Student: How does a nanobody grip a site where acidic side chains, which are costly to strip of water, sit among greasy ones? The target is a DUF6294 family protein from Streptomyces.

Target sequence: MGECIGSSAAGEPVEVPPGDFASRAFVWGVLRSGDCEQSNGRIEFRTDDSGTWSCTTRTFSTSTGDIWHARFTVRNAGGLTLFETPTFDSPEMDDGNPPPLYHWSREFIYDSSVFNEIAGVVQHYSC

Starting nanobody: QVQLVESGGGLVQPGRSLRLSCAASGYTIALYPMAWYRQAPGKQRELVASISSRGRTVYADSVKGRFTISRDNGKNTVYLQMNSLKPEDTAVYYCNVGYRTYWGQGTQVTVSS

The predicted pose of the binder on its target:
């Protein structure tokens, strides 16, 4: 799949309250790519081989058809890549006045044998 | 030299079933998540289903309840059982190891009356 040159941003680790599963999570502040904006980005990795990506996106473009593409590189404390996620796509987004917000999430599979090594996450994004 | 060979596609009527196979060679799949993607003409390749090394599965909403991904690590093979096929499922289907950017030729599935 061909992609335009995109941007990247490191996520900030956040504390996850004790719950049914051990988990680790990372969040992003506001990101912009082209005419698109992402807010409330959060990725969570759980010890059951699963994780969840969620965020809010919108476009300020006067043309239709914008899609936020997000892919994540997951790293250990030394900066070595442990794995990468699939690319997650937003719904097709239209502008408006005000631009509509699109809240979306995606569940994904990863190899949780590396869970205890997860120390950093970089989002690679384009729109 | 990782090679992934998809098979099992064909032309079927709506409501019918197909089972796709993906044989891997030059590489053991046992430690990696495996996935099926599909690409319809003029559209982006999309993730259909994935399965962890330990058998946890996730599906795209459009196929949930109709498709089942499975793996046989002893045969180094991953499968996609596709039930209740719809014309919207028409696409070339690709298997994938570890969400890498390597792709085989795929197998064509066409659902048409």
């Amino acid at each position: 799949m061909g992609e335009c040159i995109g941007s990247s941003a490191a996520g900030e680790p956040v504390e996850v309250p004790p719950g049914d599963f051990a988990s680790r999570a990372f969040v992003w502040g506001v990101l912009r790519s082209g005419d698109c904006e992402q807010s409330n980005g959060r990725i969570e990795f759980r010890t059951d081989d699963s994780g969840t990506w969620s965020c809010t996106t919108r476009t300020f473009s006067t043309s239709t058809g914008d899609i936020w593409h997000a892919r994540f590189t997951v790293r250990n404390a030394g900066g070595l890549t442990l794995f990468e996620t699939p690319t997650f796509d937003s719904p097709e987004m239209d502008d408006g006045n005000p631009p509509p917000l699109y809240h979306w999430s995606r569940e994904f599979i990863y190899d949780s044998s590396v869970f205890n090594e997860i120390a950093g996450v970089v989002q690679h994004y384009s729109c | 030299q990782v090679q992934l060979v998809e098979s099992g596609g064909g032309l079927v009527q709506p409501g019918r079933s197909l089972r796709l196979s993906c044989a891997a060679s030059g590489y053991t799949i046992a430690l990696y998540p495996m996935a099926w993607y599909r690409q319809a003409p003029g559209k982006q390749r999309e993730l259909v289903a994935s399965i962890s090394s330990r058998g946890r599965t996730v599906y795209a909403d459009s196929v949930k309840g109709r498709f089942t991904i499975s793996r046989d690590n002893g045969k180094n093979t991953v499968y996609l059982q596709m039930n209740s096929l719809k014309p919207e499922d028409t696409a070339v289907y690709y298997c994938n190891v570890g969400y890498r950017t390597y792709w085989g030729q795929g197998t064509q599935v066409t659902v048409s009356s």

Tutor: It has to cover the greasy groups while leaving the charges with partners or water. All the structures and outcomes here are computed, so they are plausible but untested by experiment. Numbering runs sequentially along each chain, without an antibody scheme. Every change is to the binder and is judged against the parent sequence, the best design so far.

Student: Pro33 in CDR1 grazes target Ile109. Arg56 in CDR2 forms salt bridges with target Asp48 and Glu107 and rests against Asp49 and Ile109. Does Pro33Leu + Arg56Thr help or hurt?

Tutor: It hurts badly in the prediction, leaving no reliable pose. Losing the salt bridges may matter, but the changes come together.

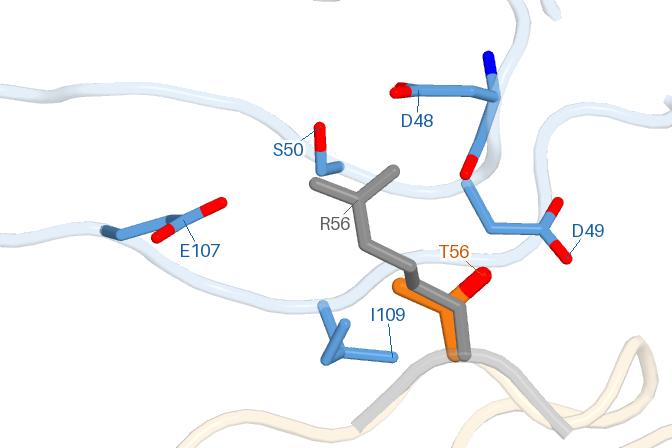
Arg56Thr overlaid on the parent pose near target Asp48, Asp49 and Glu107, with the old side chain gray, the new one orange and target residues blue. The close-ups each come from a single predicted structure, whose polar contacts are dashed; the description keeps to bonds found in a majority of the models.

Student: Neighboring Thr57 only brushes target Ile109. Would Arg56Thr + Thr57Ala disrupt binding?

Tutor: Yes, predicted binding is severely disrupted, again without a dependable pose. Arg56Thr is the shared change, which suggests this parent leans on the arginine's pairing with target acids.

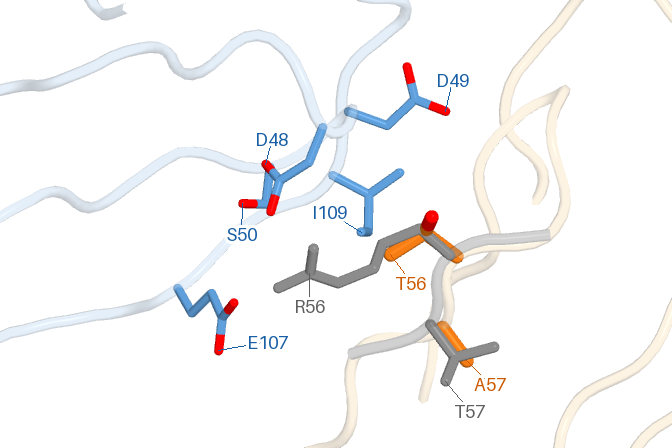
Arg56Thr + Thr57Ala overlaid on the parent pose near target Asp48, Asp49, Glu107 and Ile109.

Student: Does Pro33Leu alone, at that light contact with target Ile109, make a better binder?

Tutor: No, a worse one is predicted. Leucine packs against target Ile109 and Tyr110, and its backbone hydrogen-bonds to Asp111, as does binder Ser53. Arg56 loses its bridge to target Glu107, but the contacts don't clearly explain the decline.

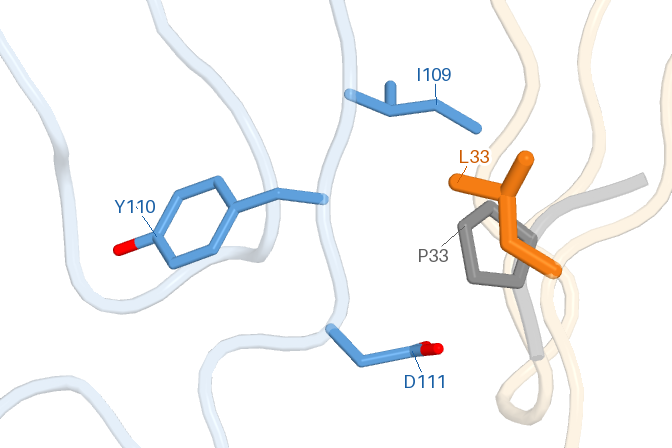
Pro33Leu beside target Ile109, Tyr110 and Asp111.

Student: Val58 in CDR2 lies against target Glu107 and Ile109. Verdict on Val58Leu?

Tutor: Beneficial, as modelled, and this becomes the parent sequence. Leucine keeps those contacts and reaches target Phe108, probably burying more of that strand's nonpolar surface. Arg56's bridge to Glu107 goes here too, so it appears dispensable.

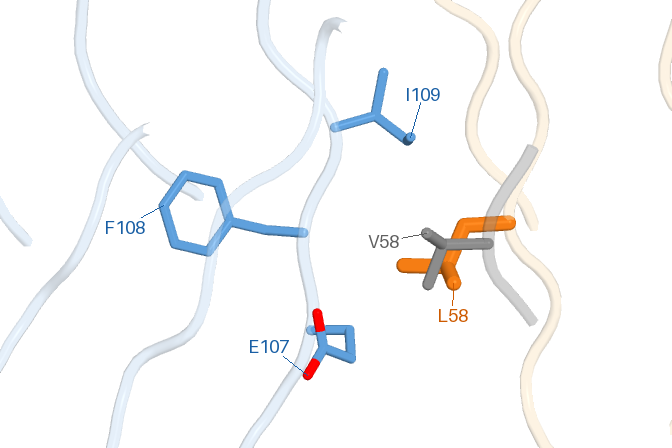
Val58Leu beside target Glu107, Phe108 and Ile109.

Student: In CDR2, Ser52 hydrogen-bonds to target Asp49, while Arg54 forms a salt bridge with Asp49 and a hydrogen bond to Ser112. Pro33 and Thr57 make glancing contacts. Does Pro33Ala + Ser52Arg + Arg54His + Thr57Ser help or hurt?

Tutor: It is predicted to hurt greatly, and no trustworthy pose emerges. Arginine may be too bulky at 52, and a mostly neutral histidine would poorly replace Arg54's charge, though neither is isolated.

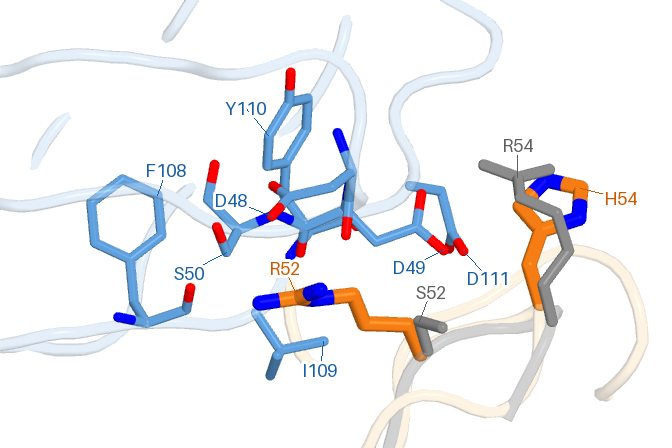
Ser52Arg + Arg54His overlaid on the parent pose near target Asp49, Ile109 and Asp111.

Student: In CDR3, Gly98 skims target Glu84. Tyr99 packs against target Thr85, Pro86 and Ile109 and hydrogen-bonds to Ile109's backbone. Would Gly98Ser + Tyr99Ser disrupt binding?

Tutor: Yes, heavily, by the prediction. Ser98 finds no stable partner, Ser99 keeps only target Pro86, and framework Leu47 slips off that proline. Binder Pro33 gains target Tyr110, but serine probably cannot replace a ring that both covers surface and reaches the backbone.

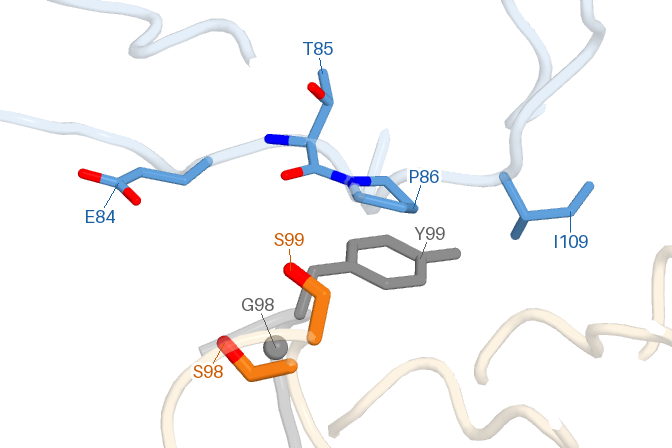
Gly98Ser + Tyr99Ser beside target Glu84, Thr85, Pro86 and Ile109.

Student: Pro33 now grazes target Ile109 and Asp111, while Tyr102 in CDR3 has no lasting contact. Does Pro33Leu + Tyr102Ser make a better binder?

Tutor: Yes, it is predicted to, and both changes carry forward. Leu33 again packs against target Ile109 and Tyr110 and bonds to Asp111 through the backbone NH that proline lacks. Binder Arg56 and Tyr99 stop packing against Ile109, and Ser102 makes no steady contact. Since Pro33Leu hurt earlier, the difference may lie with Leu58 or an indirect effect of Ser102.

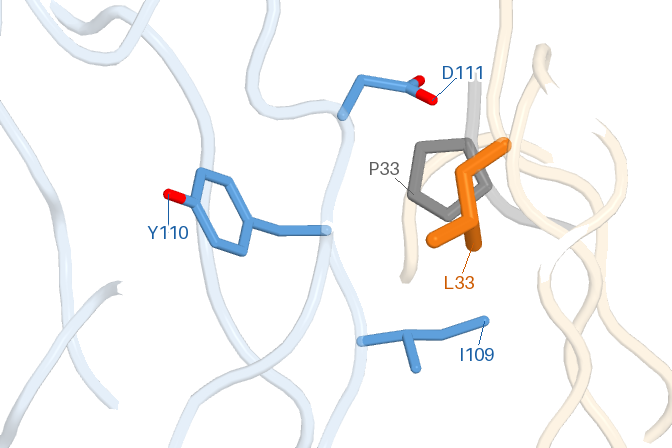
Pro33Leu beside target Ile109, Tyr110 and Asp111.

Student: The binder's Ser50, in CDR2, sits against target Ile109. Verdict on Ser50Val?

Tutor: Detrimental, in the prediction. Valine still meets Ile109, and binder Arg56 regains it, but Leu47 loses target Pro86. The branched side chain may nudge the surfaces out of fit.

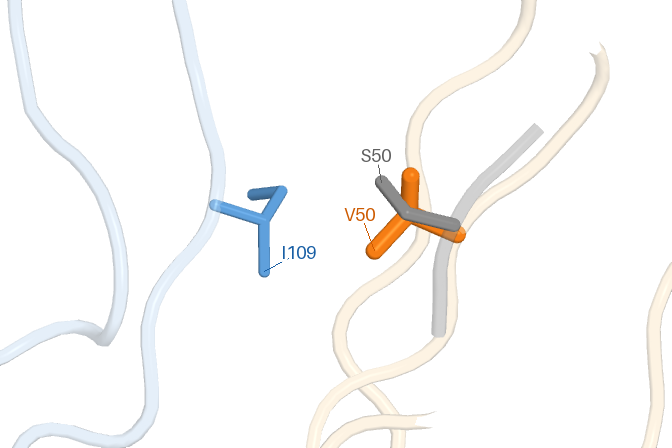
Ser50Val beside target Ile109.

Student: Ile51 brushes target Ile109 and Ser52 bonds to Asp49. Arg54 engages target Thr47, Asp49 and Ser112, and Arg56 engages Asp48 and Asp49. Does Ile51Val + Ser52Arg + Arg54Asn + Arg56Val help or hurt?

Tutor: It hurts predicted binding sharply, with no credible pose. The arginines that paired with the target's aspartates are gone, and a new one at 52 apparently cannot stand in.

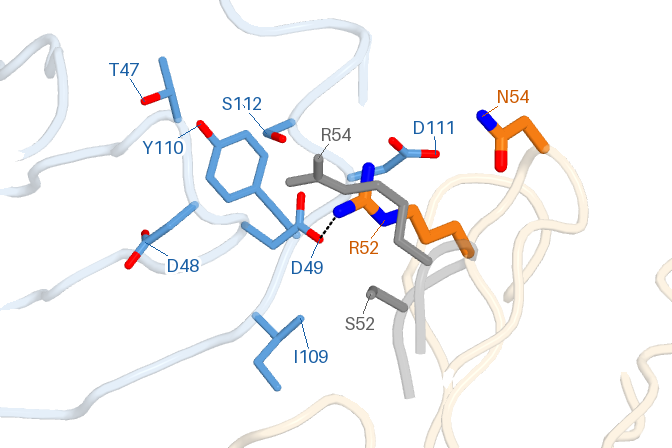
Ser52Arg + Arg54Asn near target Thr47, Asp48, Asp49 and Ser112.

Student: Ser53 in CDR2 hydrogen-bonds to target Asp111 through backbone and side chain. Would Ser53Thr disrupt binding?

Tutor: No, predicted binding looks undisturbed, and the parent stays. Threonine keeps the hydroxyl and the bonding, and its added packing against Asp111 seems to bring little.

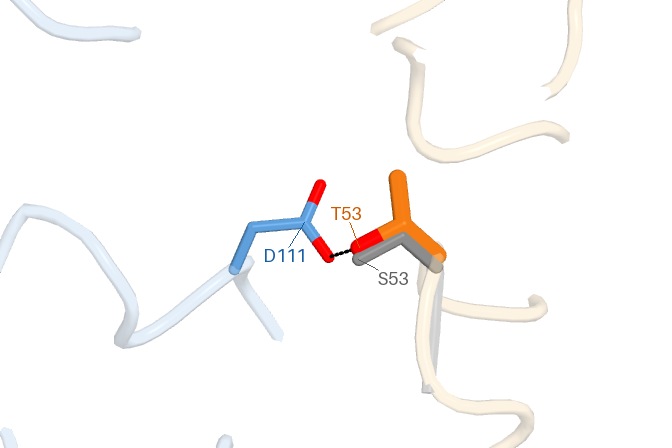
Ser53Thr beside target Asp111.

Student: Does Ser53Gln, at that same contact with target Asp111, make a better binder?

Tutor: No, it is modelled as about the same and isn't kept. Glutamine trades the side-chain hydrogen bond for packing while the backbone bond survives, so the hydroxyl looks optional.

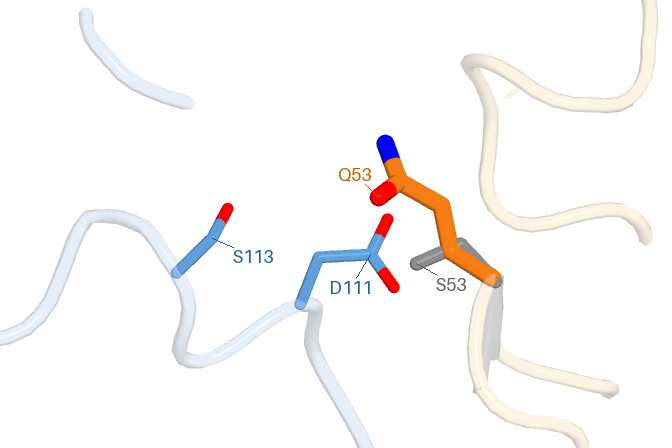
Ser53Gln beside target Asp111 and Ser113.

Student: Leu33 holds target Ile109, Tyr110 and Asp111, and Leu58 covers Phe108 and Ile109. In CDR3, Thr101 grazes target Arg71 and Ser102 has no steady partner. Verdict on Leu33Pro + Leu58Val + Thr101Asp + Ser102Tyr?

Tutor: Detrimental, as computed. Pro33 makes only faint contact, Val58 trades target Phe108 for Glu107, and binder Ser53 lets go of Asp111. Asp101 and Tyr102 find no partner. Arg56's bridge to target Glu107 returns, but apparently cannot offset undoing the earlier gains.

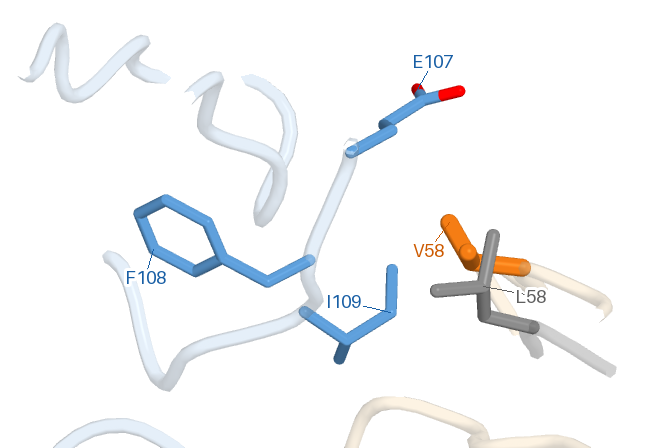
Leu58Val beside target Glu107, Phe108 and Ile109.

Student: Tyr32 in CDR1 brushes target Asp111, and Ser53 bonds to it. Arg56 bridges to target Asp48, bonds to its backbone and lies against Asp49, while Thr101 grazes Arg71. Does Tyr32His + Ser53Thr + Arg56Thr + Thr101Asn help or hurt?

Tutor: It helps, by the prediction, and becomes the parent sequence. Thr56 hydrogen-bonds to target Asp49, and binder Arg54 now packs there too. Thr53 adds packing against target Asp111, His32 only brushes it, and Asn101 meets Met1. No single change earns the credit. Arg56Thr featured in earlier failures, so perhaps the leucines and the hold on Asp111 now make that arginine unnecessary.

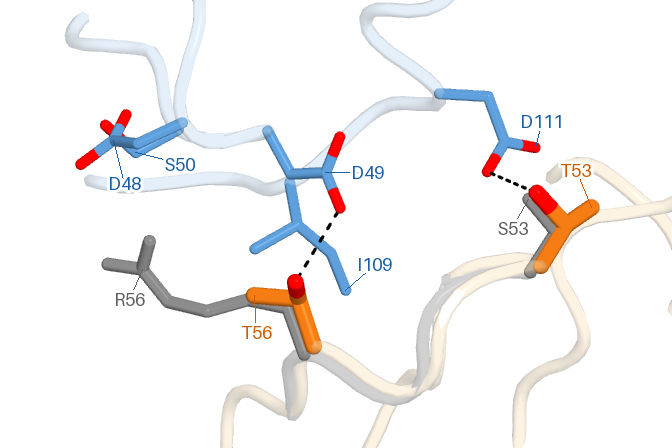
Arg56Thr + Ser53Thr beside target Asp48, Asp49 and Asp111.

Student: Leu33 packs against target Ile109 and Tyr110 and bonds to Asp111. Tyr99 covers target Thr85 and Pro86 and bonds to Ile109's backbone. Would Leu33Ile + Tyr99Phe disrupt binding?

Tutor: Yes, predicted binding weakens. The packing survives at both positions, but their hydrogen bonds vanish. Phenylalanine lacks the hydroxyl, and isoleucine's branching may shift the backbone. Either loss could be responsible.

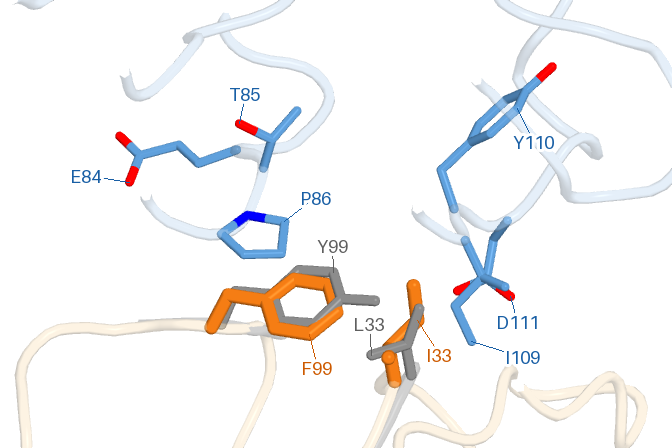
Leu33Ile + Tyr99Phe beside target Thr85, Pro86, Ile109, Tyr110 and Asp111.

Student: Asn101 rests against target Met1. Does Asn101Asp make a better binder?

Tutor: No, it is predicted to be much the same, so Asn101 stays. Aspartate loses the contact, suggesting that this touch on the target's terminus contributes little.

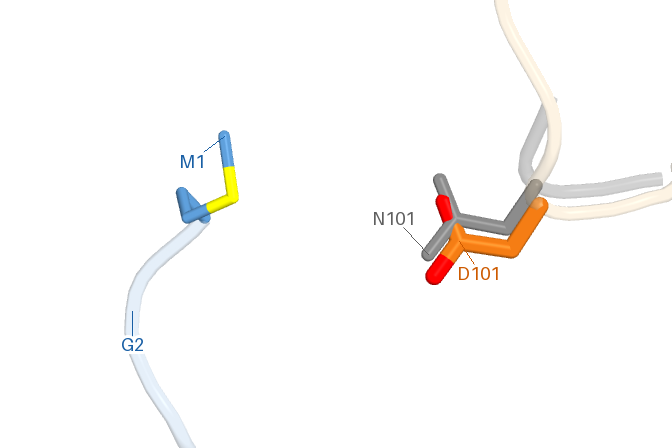
Asn101Asp near target Met1 and Gly2.

Student: Binder Ser50 meets target Ile109, Ser52 bonds to Asp49, Leu58 covers Phe108 and Ile109, and Gly98 skims Glu84. Verdict on Ser50Asn + Ser52Arg + Leu58Tyr + Gly98Ser?

Tutor: Strongly detrimental in the prediction, with no convincing pose. Every change adds bulk, so crowding is plausible. Each design containing Ser52Arg fares this way, though it never appears alone.

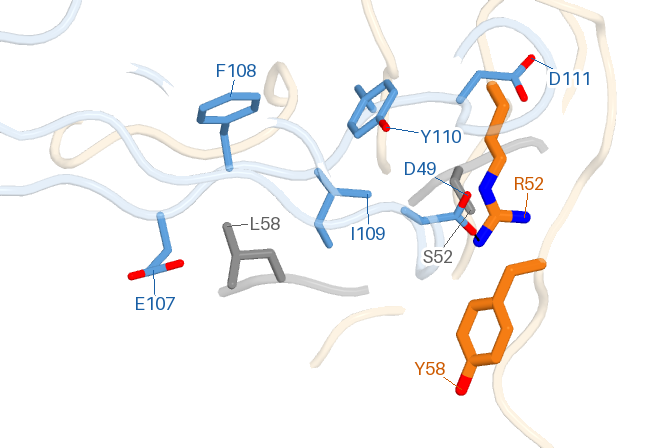
Ser52Arg + Leu58Tyr overlaid near target Asp49, Phe108 and Ile109.

Student: His32 brushes target Asp111, Leu33 holds Ile109 through Asp111, Thr56 bonds to Asp49, and Leu58 covers Phe108 and Ile109. Does His32Tyr + Leu33Pro + Thr56Arg + Leu58Val help or hurt?

Tutor: It is expected to hurt. Arg56 regains salt bridges to target Asp48 and Glu107, but Val58 misses Phe108, Pro33 keeps only Tyr110, and binder Tyr32 and Thr53 both leave Asp111. The added charge pairs seem not to repay those losses.

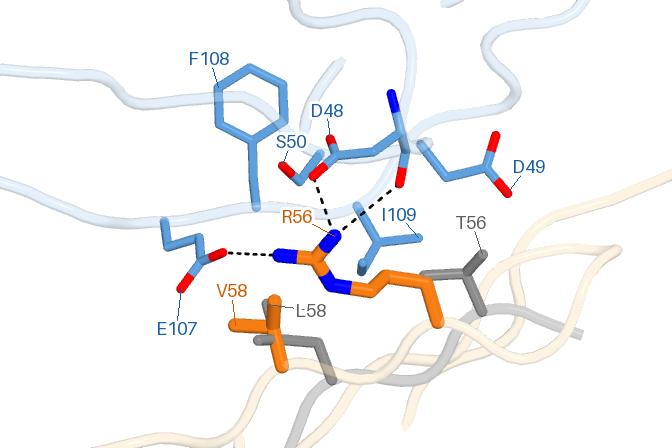
Thr56Arg + Leu58Val beside target Asp48, Glu107, Phe108 and Ile109.

Student: Ser52 hydrogen-bonds to target Asp49. Would Ser52Ala disrupt binding?

Tutor: No, modelled binding is about unchanged, and the parent stays. Alanine gives up the bond and merely brushes target Asp49, Ile109, Tyr110 and Asp111. Small size may matter more here than the hydroxyl.

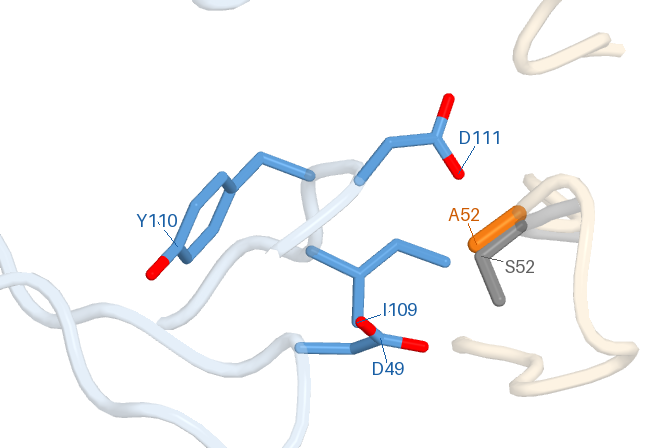
Ser52Ala near target Asp49, Ile109, Tyr110 and Asp111.

Student: Which design comes out best overall?

Tutor: The one carrying Tyr32His + Pro33Leu + Ser53Thr + Arg56Thr + Val58Leu + Thr101Asn + Tyr102Ser. It is predicted to be far better than the start, with a confidently modelled interface.

Final sequence: QVQLVESGGGLVQPGRSLRLSCAASGYTIALHLMAWYRQAPGKQRELVASISTRGTTLYADSVKGRFTISRDNGKNTVYLQMNSLKPEDTAVYYCNVGYRNSWGQGTQVTVSS

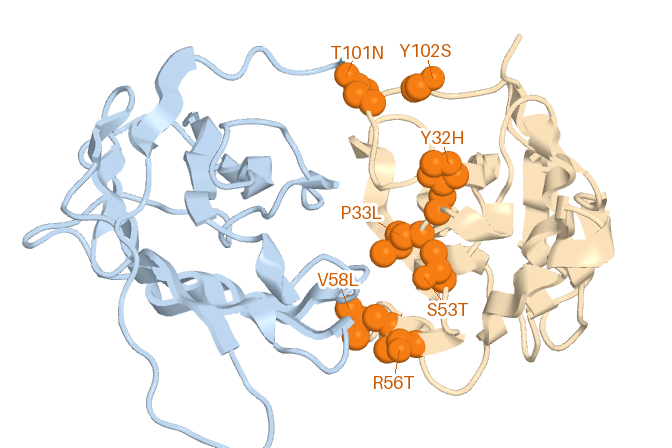
The final complex, with the target pale blue, the binder pale orange and side chains that differ from the start as orange spheres.

Student: So what does this target want from a binder?

Tutor: The predictions favor nonpolar cover over target Phe108, Ile109 and Tyr110, from leucine at binder position 58 and, in the right company, at 33. They favor tyrosine at 99, covering target Thr85 and Pro86 while bonding to Ile109's backbone, with binder Leu47 also on Pro86.

The target's acids take polar partners. Asp111 accepts backbone hydrogen bonds from binder positions 33 and 53, where the side chain at 53 can be serine, threonine or glutamine. Asp49 pairs with binder Arg54 and Thr56, though threonine at 56 succeeds only in the later background.

The predictions favor keeping binder positions 50 and 52 small. They argue against valine at 50 and, less certainly because other changes came along, against arginine at 52, replacing Arg54 or stripping Tyr99 of its ring or hydroxyl. Avoid chasing a salt bridge to target Glu107 at the expense of the contacts with Phe108 and Asp111.